Engineer: A tyrosine on a helix, beside a loop bearing proline and valine, marks this site on UPF0102 protein AUC69_00115 from Alphaproteobacteria. The binder is a nanobody.

The target sequence is: MRAARTRAYRRGVFAERLAAALFRLKGYAIVARRYKTPVGEIDLVALRNRSLAFVEVKRRKSQDDAAWTLPTRQRRRIVRAAQYWLASHPEFAGYDMRFDVVLTAPWTWPRHLENAFPV

The starting design is: QVQLQESGGGLVQPGGSLRLSCAASGGTFGPATMSWVRQAPGEGREWVSSIVLRPDYPFYADSVKGRFTIARDNVKNTLYLLMDSLKSDDTAVYYCAKQEWIRMKFTPSHWGQGTQVTVSS

The two are predicted to dock like this:
Amino acid sequence: MRAARTRAYRRGVFAERLAAALFRLKGYAIVARRYKTPVGEIDLVALRNRSLAFVEVKRRKSQDDAAWTLPTRQRRRIVRAAQYWLASHPEFAGYDMRFDVVLTAPWTWPRHLENAFPV
Amino acid sequence: QVQLQESGGGLVQPGGSLRLSCAASGGTFGPATMSWVRQAPGEGREWVSSIVLRPDYPFYADSVKGRFTIARDNVKNTLYLLMDSLKSDDTAVYYCAKQEWIRMKFTPSHWGQGTQVTVSS
Repeated sequence: MRAARTRAYRRGVFAERLAAALFRLKGYAIVARRYKTPVGEIDLVALRNRSLAFVEVKRRKSQDDAAWTLPTRQRRRIVRAAQYWLASHPEFAGYDMRFDVVLTAPWTWPRHLENAFPV
Repeated sequence: QVQLQESGGGLVQPGGSLRLSCAASGGTFGPATMSWVRQAPGEGREWVSSIVLRPDYPFYADSVKGRFTIARDNVKNTLYLLMDSLKSDDTAVYYCAKQEWIRMKFTPSHWGQGTQVTVSS
């Protein structure tokens, strides 16, 4: 149990590092990582120009999948978590916001799904 | 449509205290972010405090941390700003605002009329 949780934690951190690297290669600045809120955690917050991307990183066994979804409850939680970030960073009021997903899998390049869902 | 009305401003000496109120009518605050923003004469707007509702979680500008408290009364549908240890630099018109998602922007959608706070010796 403890060893399995430790391995899952390390895999989660590694997946987030890959996602952050992908965003930096695309010209984004990473302005927050693993941001904790009362309603959950935001994996990454990335900034380019006047656009903020709130990024959910999902680790998978492989990239061959058409059946991937993000349940409505989880989408709402991510949107609410973003509100906590924005409430403490008023300088971004009026910026364009996006909710992105990054899919990672072993031995593959991460897939970046821009505008994965609206609010 | 919600309408916001501030009250509780006035003249106070340095070191004094005030409680501002922001009453909502025509609706509730809902699951939203409420903010206090102030504007001194001849200056731009300055963010003071925000609270994310449900669950309630406050944030403060560095200039007011430890002196101001934002709170909500669920029964009266009212937002408060408790201001202690007031300084002359706190003199301003204080506005209550509700922030909402509009076309993928999180921005103030409703403002109150403002209430004047004057701190003078």

How do the two meet?

Analyst: Every structure and binding outcome here is predicted by a model, not measured. Numbering runs sequentially along each chain, with no antibody scheme.

That tyrosine is target Tyr84. The binder's CDR2 loop surrounds it with Val52, Pro55, Tyr57 and Phe59, while framework Trp47 rests against target Pro90. From CDR3, Trp101 lies in a largely hydrophobic patch, Phe106 leans on the helix, Met104 pairs with a target strand, and Lys105 forms a salt bridge with target Asp96.

Engineer: What does Q99F do in the binder's CDR3?

Analyst: The calculation favors it, and this design becomes the parent sequence. Binder Gln99 has no stable contact with the target, and the phenylalanine only grazes target Ala93, so the contacts hardly explain the gain. The ring may help support the loop's shape.

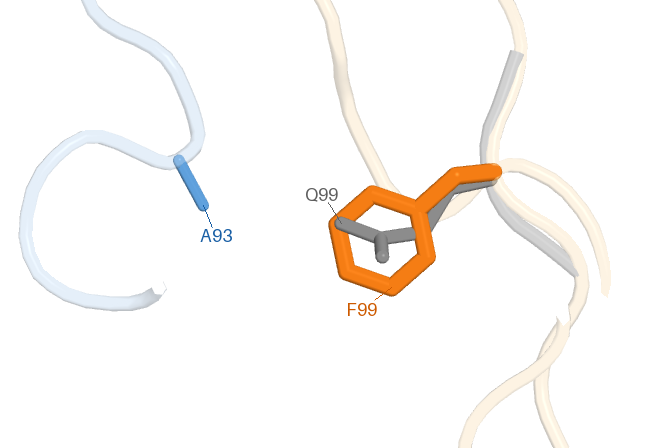
Q99F near target Ala93, with the old side chain gray, the new one orange and the target blue. Only one of the repeated predictions is pictured each time, with dashes for its possible hydrogen bonds; only those that persist from model to model count as bonds in the text.

Engineer: How about F99L/F106E, both in CDR3?

Analyst: That design is far less likely to bind, by the model, and has no reliable placement. In the parent, binder Phe106 lies against target Gln83 and Leu86 and makes a backbone hydrogen bond to Gly94. A carboxylate probably suits that leucine poorly, though the smaller side chain at binder position 99 may also contribute.

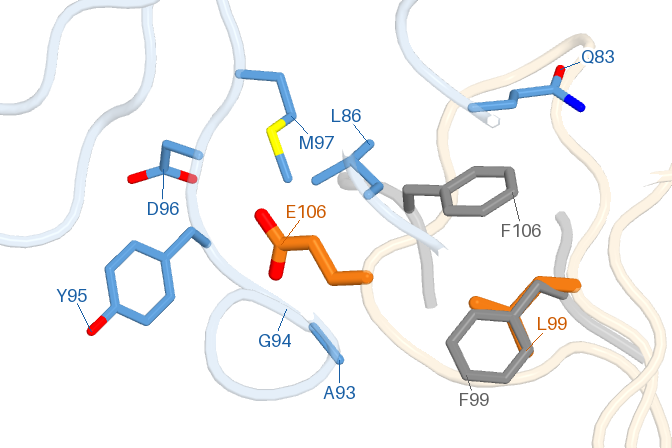
F99L/F106E laid onto the parent's pose, near target Gln83, Leu86, Ala93 and Gly94.

Engineer: And P55S/M104G, one substitution each in CDR2 and CDR3?

Analyst: It is strongly disfavored by the calculation. Binder Gly104 keeps the backbone bond to target Met97 but loses methionine's packing against target Phe99, Pro118 and Val119. Binder Ser55 still hydrogen-bonds to target Tyr84 but leaves Val39. Both loops shed nonpolar contact, and new contacts with target Ala87 and Ser88 apparently cannot compensate.

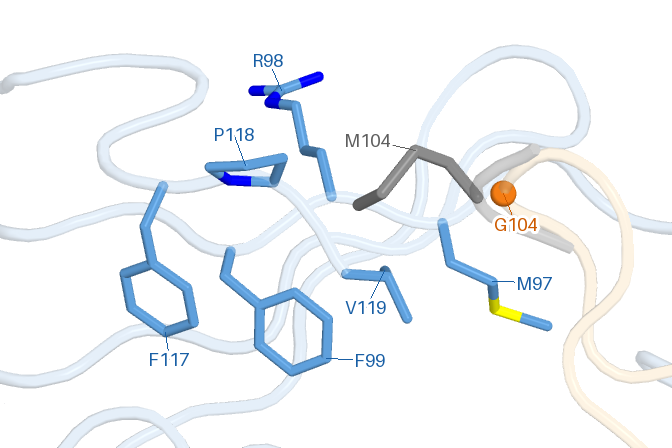
M104G beside target Met97, Phe99, Pro118 and Val119.

Engineer: What happens with P55S/W101F?

Analyst: By the model, binding becomes less likely. Binder Trp101 touches target Val79, Gln83, Leu86, Met97, Phe99 and Val119. The smaller phenylalanine reaches only Gln83, Leu86 and Met97, and lacks the ring NH for a hydrogen bond to Gln83. Binder Ser55 again loses target Val39, so the cost cannot be assigned to either substitution alone.

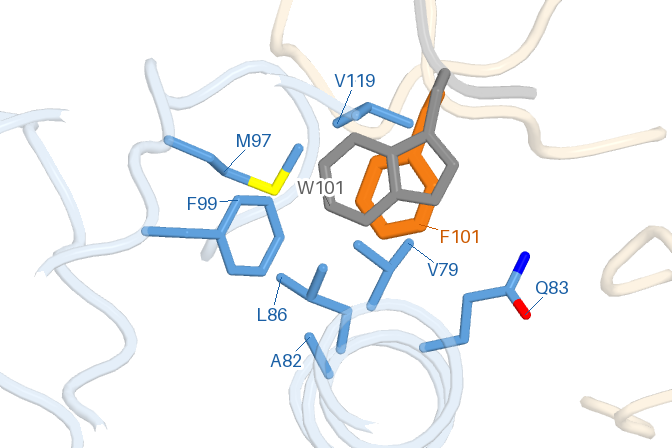
W101F among target Val79, Gln83, Leu86, Met97, Phe99 and Val119.

Engineer: What about K105R in CDR3?

Analyst: The calculation is essentially indifferent, and the parent sequence keeps Lys105. Either side chain lies against target Asp96 and forms a salt bridge with it, as expected of two long, positively charged residues.

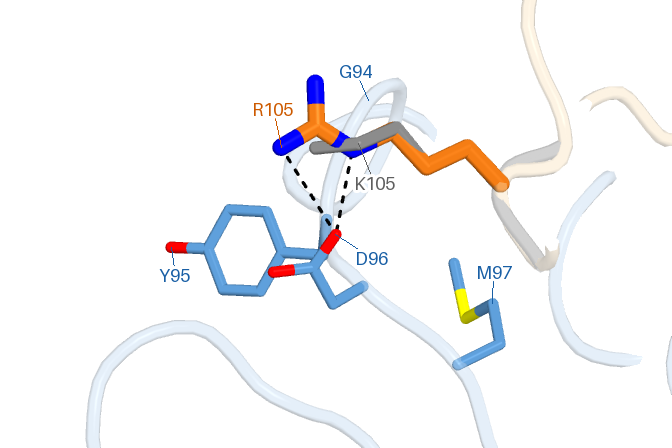
K105R beside target Gly94 and Asp96.

Engineer: How does L53Y/R54F fare in CDR2?

Analyst: It is disfavored by the calculation. Both positions hydrogen-bond to target Arg80 through their backbones, before and after, so the aromatic rings add no contact. Binder Val52 also loses touch with target Gln83, which may mean the rings shift the loop.

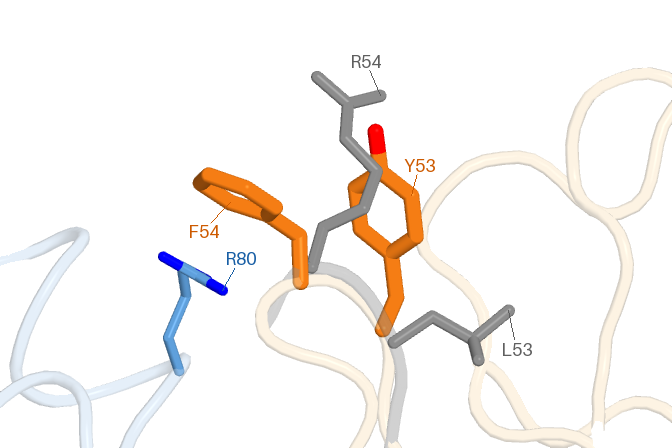
L53Y/R54F near target Arg80.

Engineer: What does the model make of P55G/Y57N, in the same loop?

Analyst: It finds binding much less likely and settles on no dependable arrangement. In the parent, binder Pro55 touches target Val39, and binder Tyr57 covers target Pro38 and Tyr84. Glycine presumably loosens the loop, while asparagine offers a small polar group where a broad ring meets two target rings.

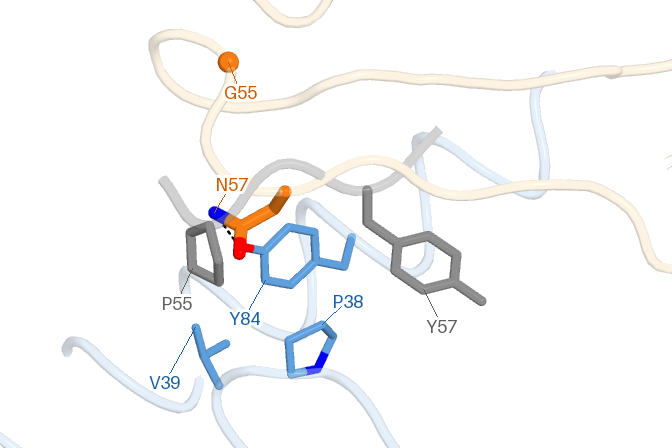
P55G/Y57N with target Pro38, Val39 and Tyr84.

Engineer: And A32N/P55Y, spanning CDR1 and CDR2?

Analyst: The calculation disfavors it heavily, leaving the binder's position uncertain. Binder Ala32 only brushes target Gln83 in the parent, whereas Pro55 sits against target Val39 and bonds through its backbone to Tyr84. A bulky tyrosine may disturb that fit, but its effect is not separated from the asparagine's.

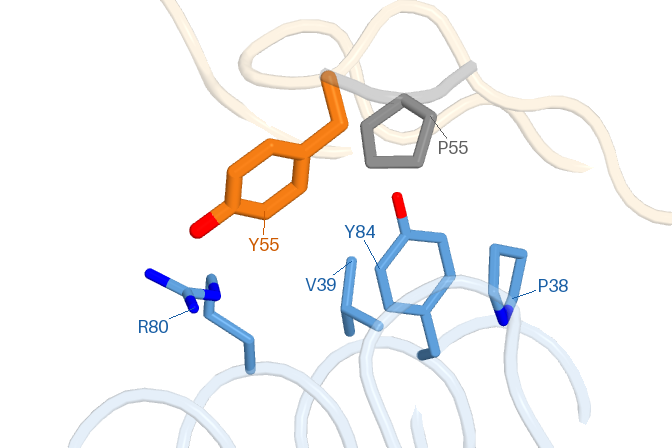
P55Y near target Pro38, Val39, Arg80 and Tyr84.

Engineer: What comes of L53T/F106M?

Analyst: Binding is far less likely, by the model, with no trustworthy complex to inspect. The parent's Leu53 reaches target Arg80 through its backbone, which a beta-branched threonine might reshape. Flexible methionine may also replace the flat Phe106 ring poorly against target Gln83 and Leu86. Either could be responsible.

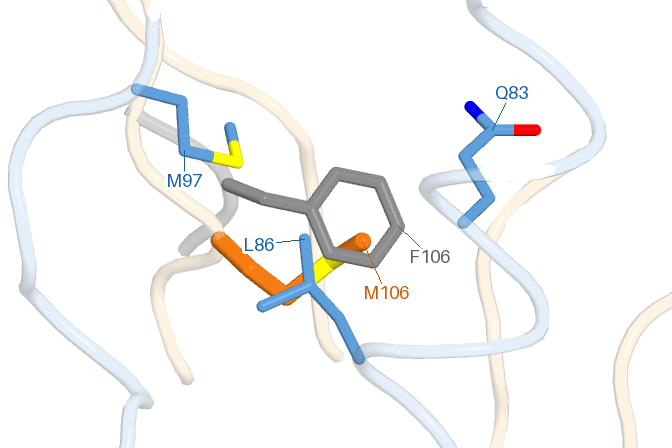
F106M beside target Gln83, Leu86 and Met97.

Engineer: How about P55S/F59Y in CDR2?

Analyst: This design is sharply disfavored by the calculation and cannot be placed with confidence. Binder Phe59 rests on target Ala87 and Ser88 in the parent, and an added hydroxyl might be awkward there. However, P55S also appears in other disfavored designs, so the tyrosine may not be at fault.

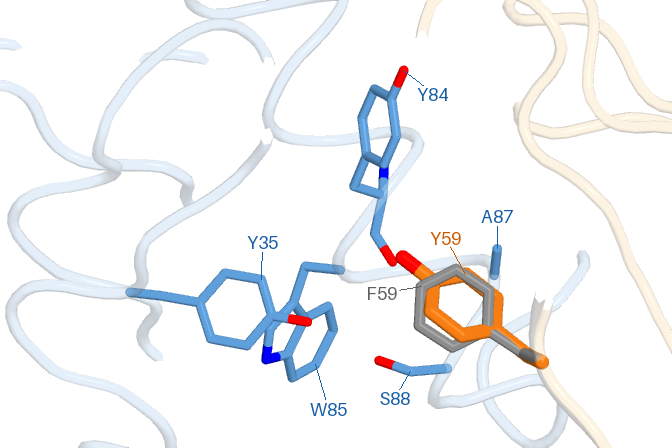
F59Y laid onto the parent's pose, near target Tyr84, Ala87 and Ser88.

Engineer: What does P31D/R54E do, in CDR1 and CDR2?

Analyst: It makes binding more likely, by the model, and both substitutions join Q99F in the parent sequence. Binder Pro31 only skims target Arg80 and Gln83. Asp31 lies against Arg80, forms a salt bridge with it, and makes backbone hydrogen bonds to both. Binder Glu54 keeps its position's backbone bond to Arg80 while replacing a positive charge near that arginine. Better charge matching is a plausible explanation for the pair.

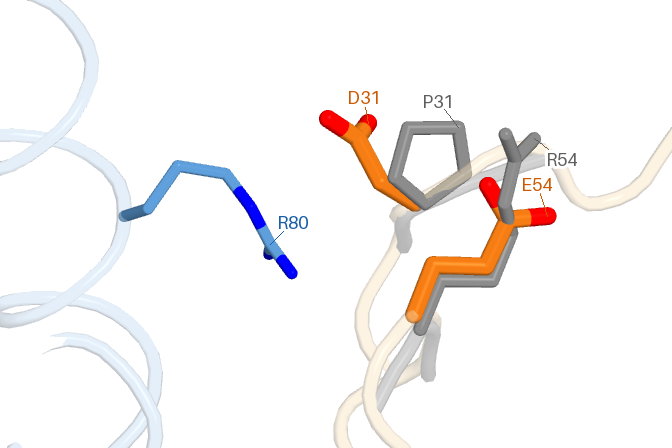
P31D/R54E around target Arg80.

Engineer: And Y57M/F106Y, in CDR2 and CDR3?

Analyst: The pair is favored by the calculation and is carried into the parent sequence. Binder Met57 still covers target Pro38 and Tyr84, and binder Tyr106 still meets target Gln83 and Leu86. Binder Met104 gains contact with target Asp96 and Arg98, but several hydrogen bonds disappear, including those from the backbones of binder positions 31 and 106. The contacts give no clear reason for the gain, and neither substitution can take sole credit.

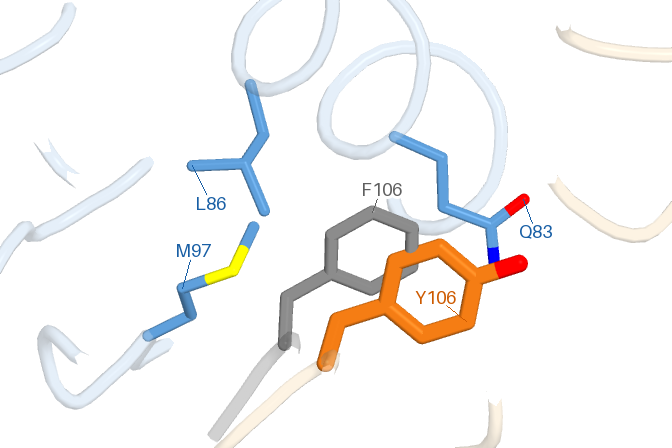
F106Y beside target Gln83, Leu86 and Met97.

Engineer: How does D31E/P55N compare?

Analyst: The model rates it less likely to bind. Binder Glu31 keeps the negative charge but has no lasting target contact, and binder Glu54 forms a salt bridge to target Arg80 instead. Binder Asn55 hydrogen-bonds to target Tyr84 but lacks proline's packing against Pro38 and Tyr84. The new polar contacts seem insufficient to cover those losses.

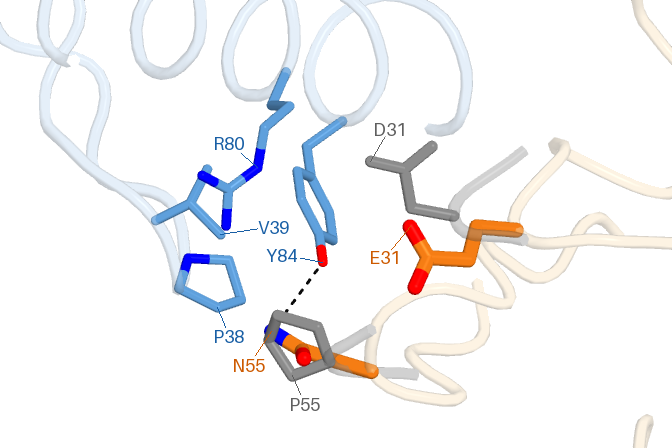
D31E/P55N with target Pro38, Val39, Arg80 and Tyr84.

Engineer: What about P55R alone?

Analyst: The calculation disfavors it. Binder Arg55 keeps the backbone bond to target Tyr84 and adds a hydrogen bond to the backbone of Pro38, but no longer packs against either. Binder Leu53 and Glu54 also lose their backbone bonds to target Arg80. This single substitution suggests that proline supplies both a compact nonpolar surface and a useful loop shape.

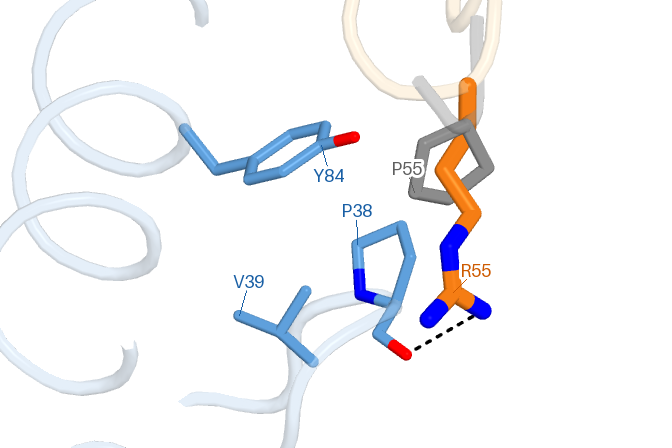
P55R near target Pro38, Val39 and Tyr84.

Engineer: What is the prediction for D31F/W101F?

Analyst: That design is less likely to bind, by the model. Binder Phe31 touches target Arg80 but cannot form a salt bridge. Binder Phe101 here keeps all of tryptophan's packing partners and adds target Gln83 and Leu86, so the contacts point more toward the lost charge than the smaller ring.

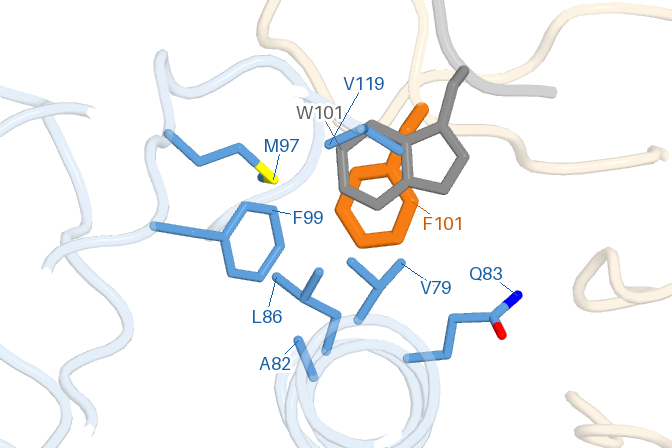
W101F within the patch of target Val79, Gln83, Leu86, Met97, Phe99 and Val119.

Engineer: And D31F by itself?

Analyst: It too is disfavored by the calculation. The ring stays against target Arg80, and binder Val52 gains contact with target Gln83, but the salt bridge is gone. That supports a role for aspartate's charge, and leaves open whether W101F costs anything on its own.

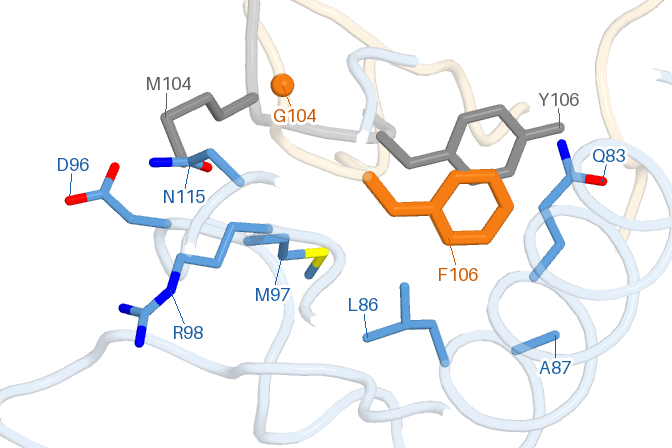
Y106F/M104G near target Gln83, Leu86, Asp96, Met97 and Arg98.



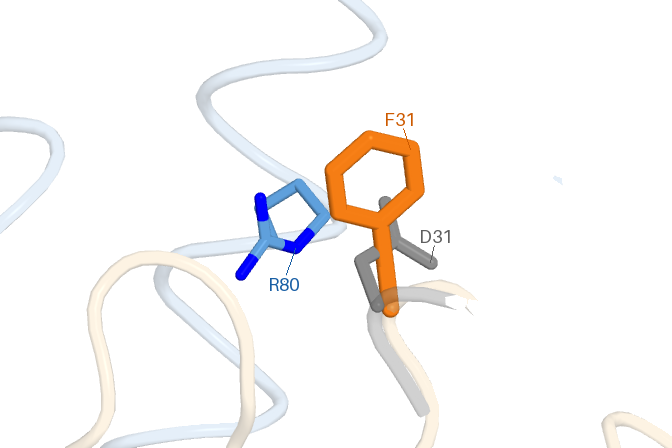
D31F beside target Arg80.

Engineer: Between those two designs in the series comes M104G/Y106F, in CDR3. How does it fare against the same parent sequence?

Analyst: It is much less likely to bind, by the model, which finds no convincing placement. Glycine removes the side chain that binder Met104 lays against target Asp96 and Arg98, and may loosen the backbone pairing with Met97. Earlier parents accommodate Phe106, so M104G is the likelier cause, though it is never isolated.

Engineer: What happens with P55F/W101L?

Analyst: The calculation strongly disfavors it. Binder Leu101 touches target Gln83, Met97 and Val119 but loses Val79 and Phe99. Binder Phe55 spreads across target Pro38, Val39, Arg80 and Tyr84, yet loses the backbone bond to Tyr84, and the Arg80 salt bridge passes from binder Asp31 to Glu54. An underfilled patch and a displaced CDR2 could both contribute.

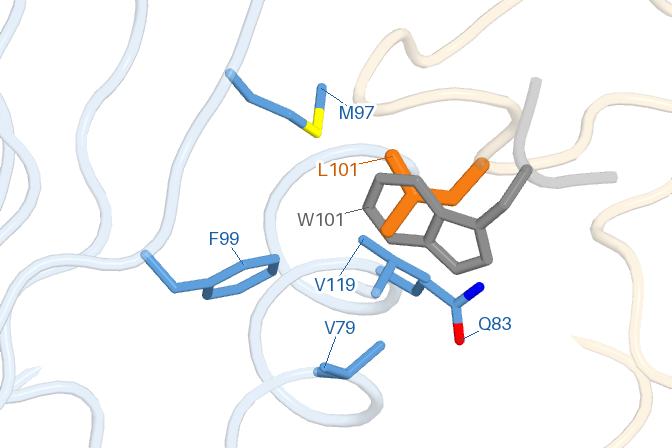
W101L among target Val79, Gln83, Met97, Phe99 and Val119.

Engineer: Which design stands highest overall?

Analyst: The one carrying P31D/R54E/Y57M/Q99F/F106Y. By the model it is far more likely to bind than the starting design, and its interface is predicted with confidence.

Its sequence is: QVQLQESGGGLVQPGGSLRLSCAASGGTFGDATMSWVRQAPGEGREWVSSIVLEPDMPFYADSVKGRFTIARDNVKNTLYLLMDSLKSDDTAVYYCAKFEWIRMKYTPSHWGQGTQVTVSS

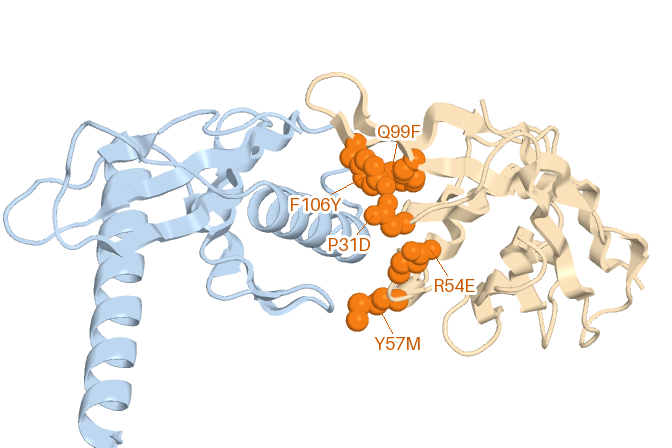
The whole complex, with the target pale blue, the binder pale orange and side chains that differ from the start as orange spheres.

Engineer: What does this target want from a binder?

Analyst: Around target Arg80, the predictions favor negative charge, with binder Asp31 making the salt bridge and the backbones of Leu53 and Glu54 adding hydrogen bonds. Against target Pro38 and Tyr84, they favor a compact Pro55 and a sizeable, mostly nonpolar residue at binder position 57. Binder Val52, Phe59 and Trp47 extend that surface along the helix to target Pro90.

In CDR3, the favored design puts Trp101 against target Val79, Met97, Phe99 and Val119, pairs the Met104 backbone with target Met97, and sets an aromatic ring at position 106 against target Gln83 and Leu86. Lysine or arginine at binder position 105 serves target Asp96 about equally well. Phenylalanine is favored over glutamine at binder position 99 despite little contact.

The predictions argue most directly against arginine at binder position 55 and phenylalanine at 31, and every design lacking Pro55 is disfavored. On the weaker evidence of paired substitutions, they also discourage glycine at 104, a smaller side chain at 101, asparagine at 57 and a nonaromatic residue at 106.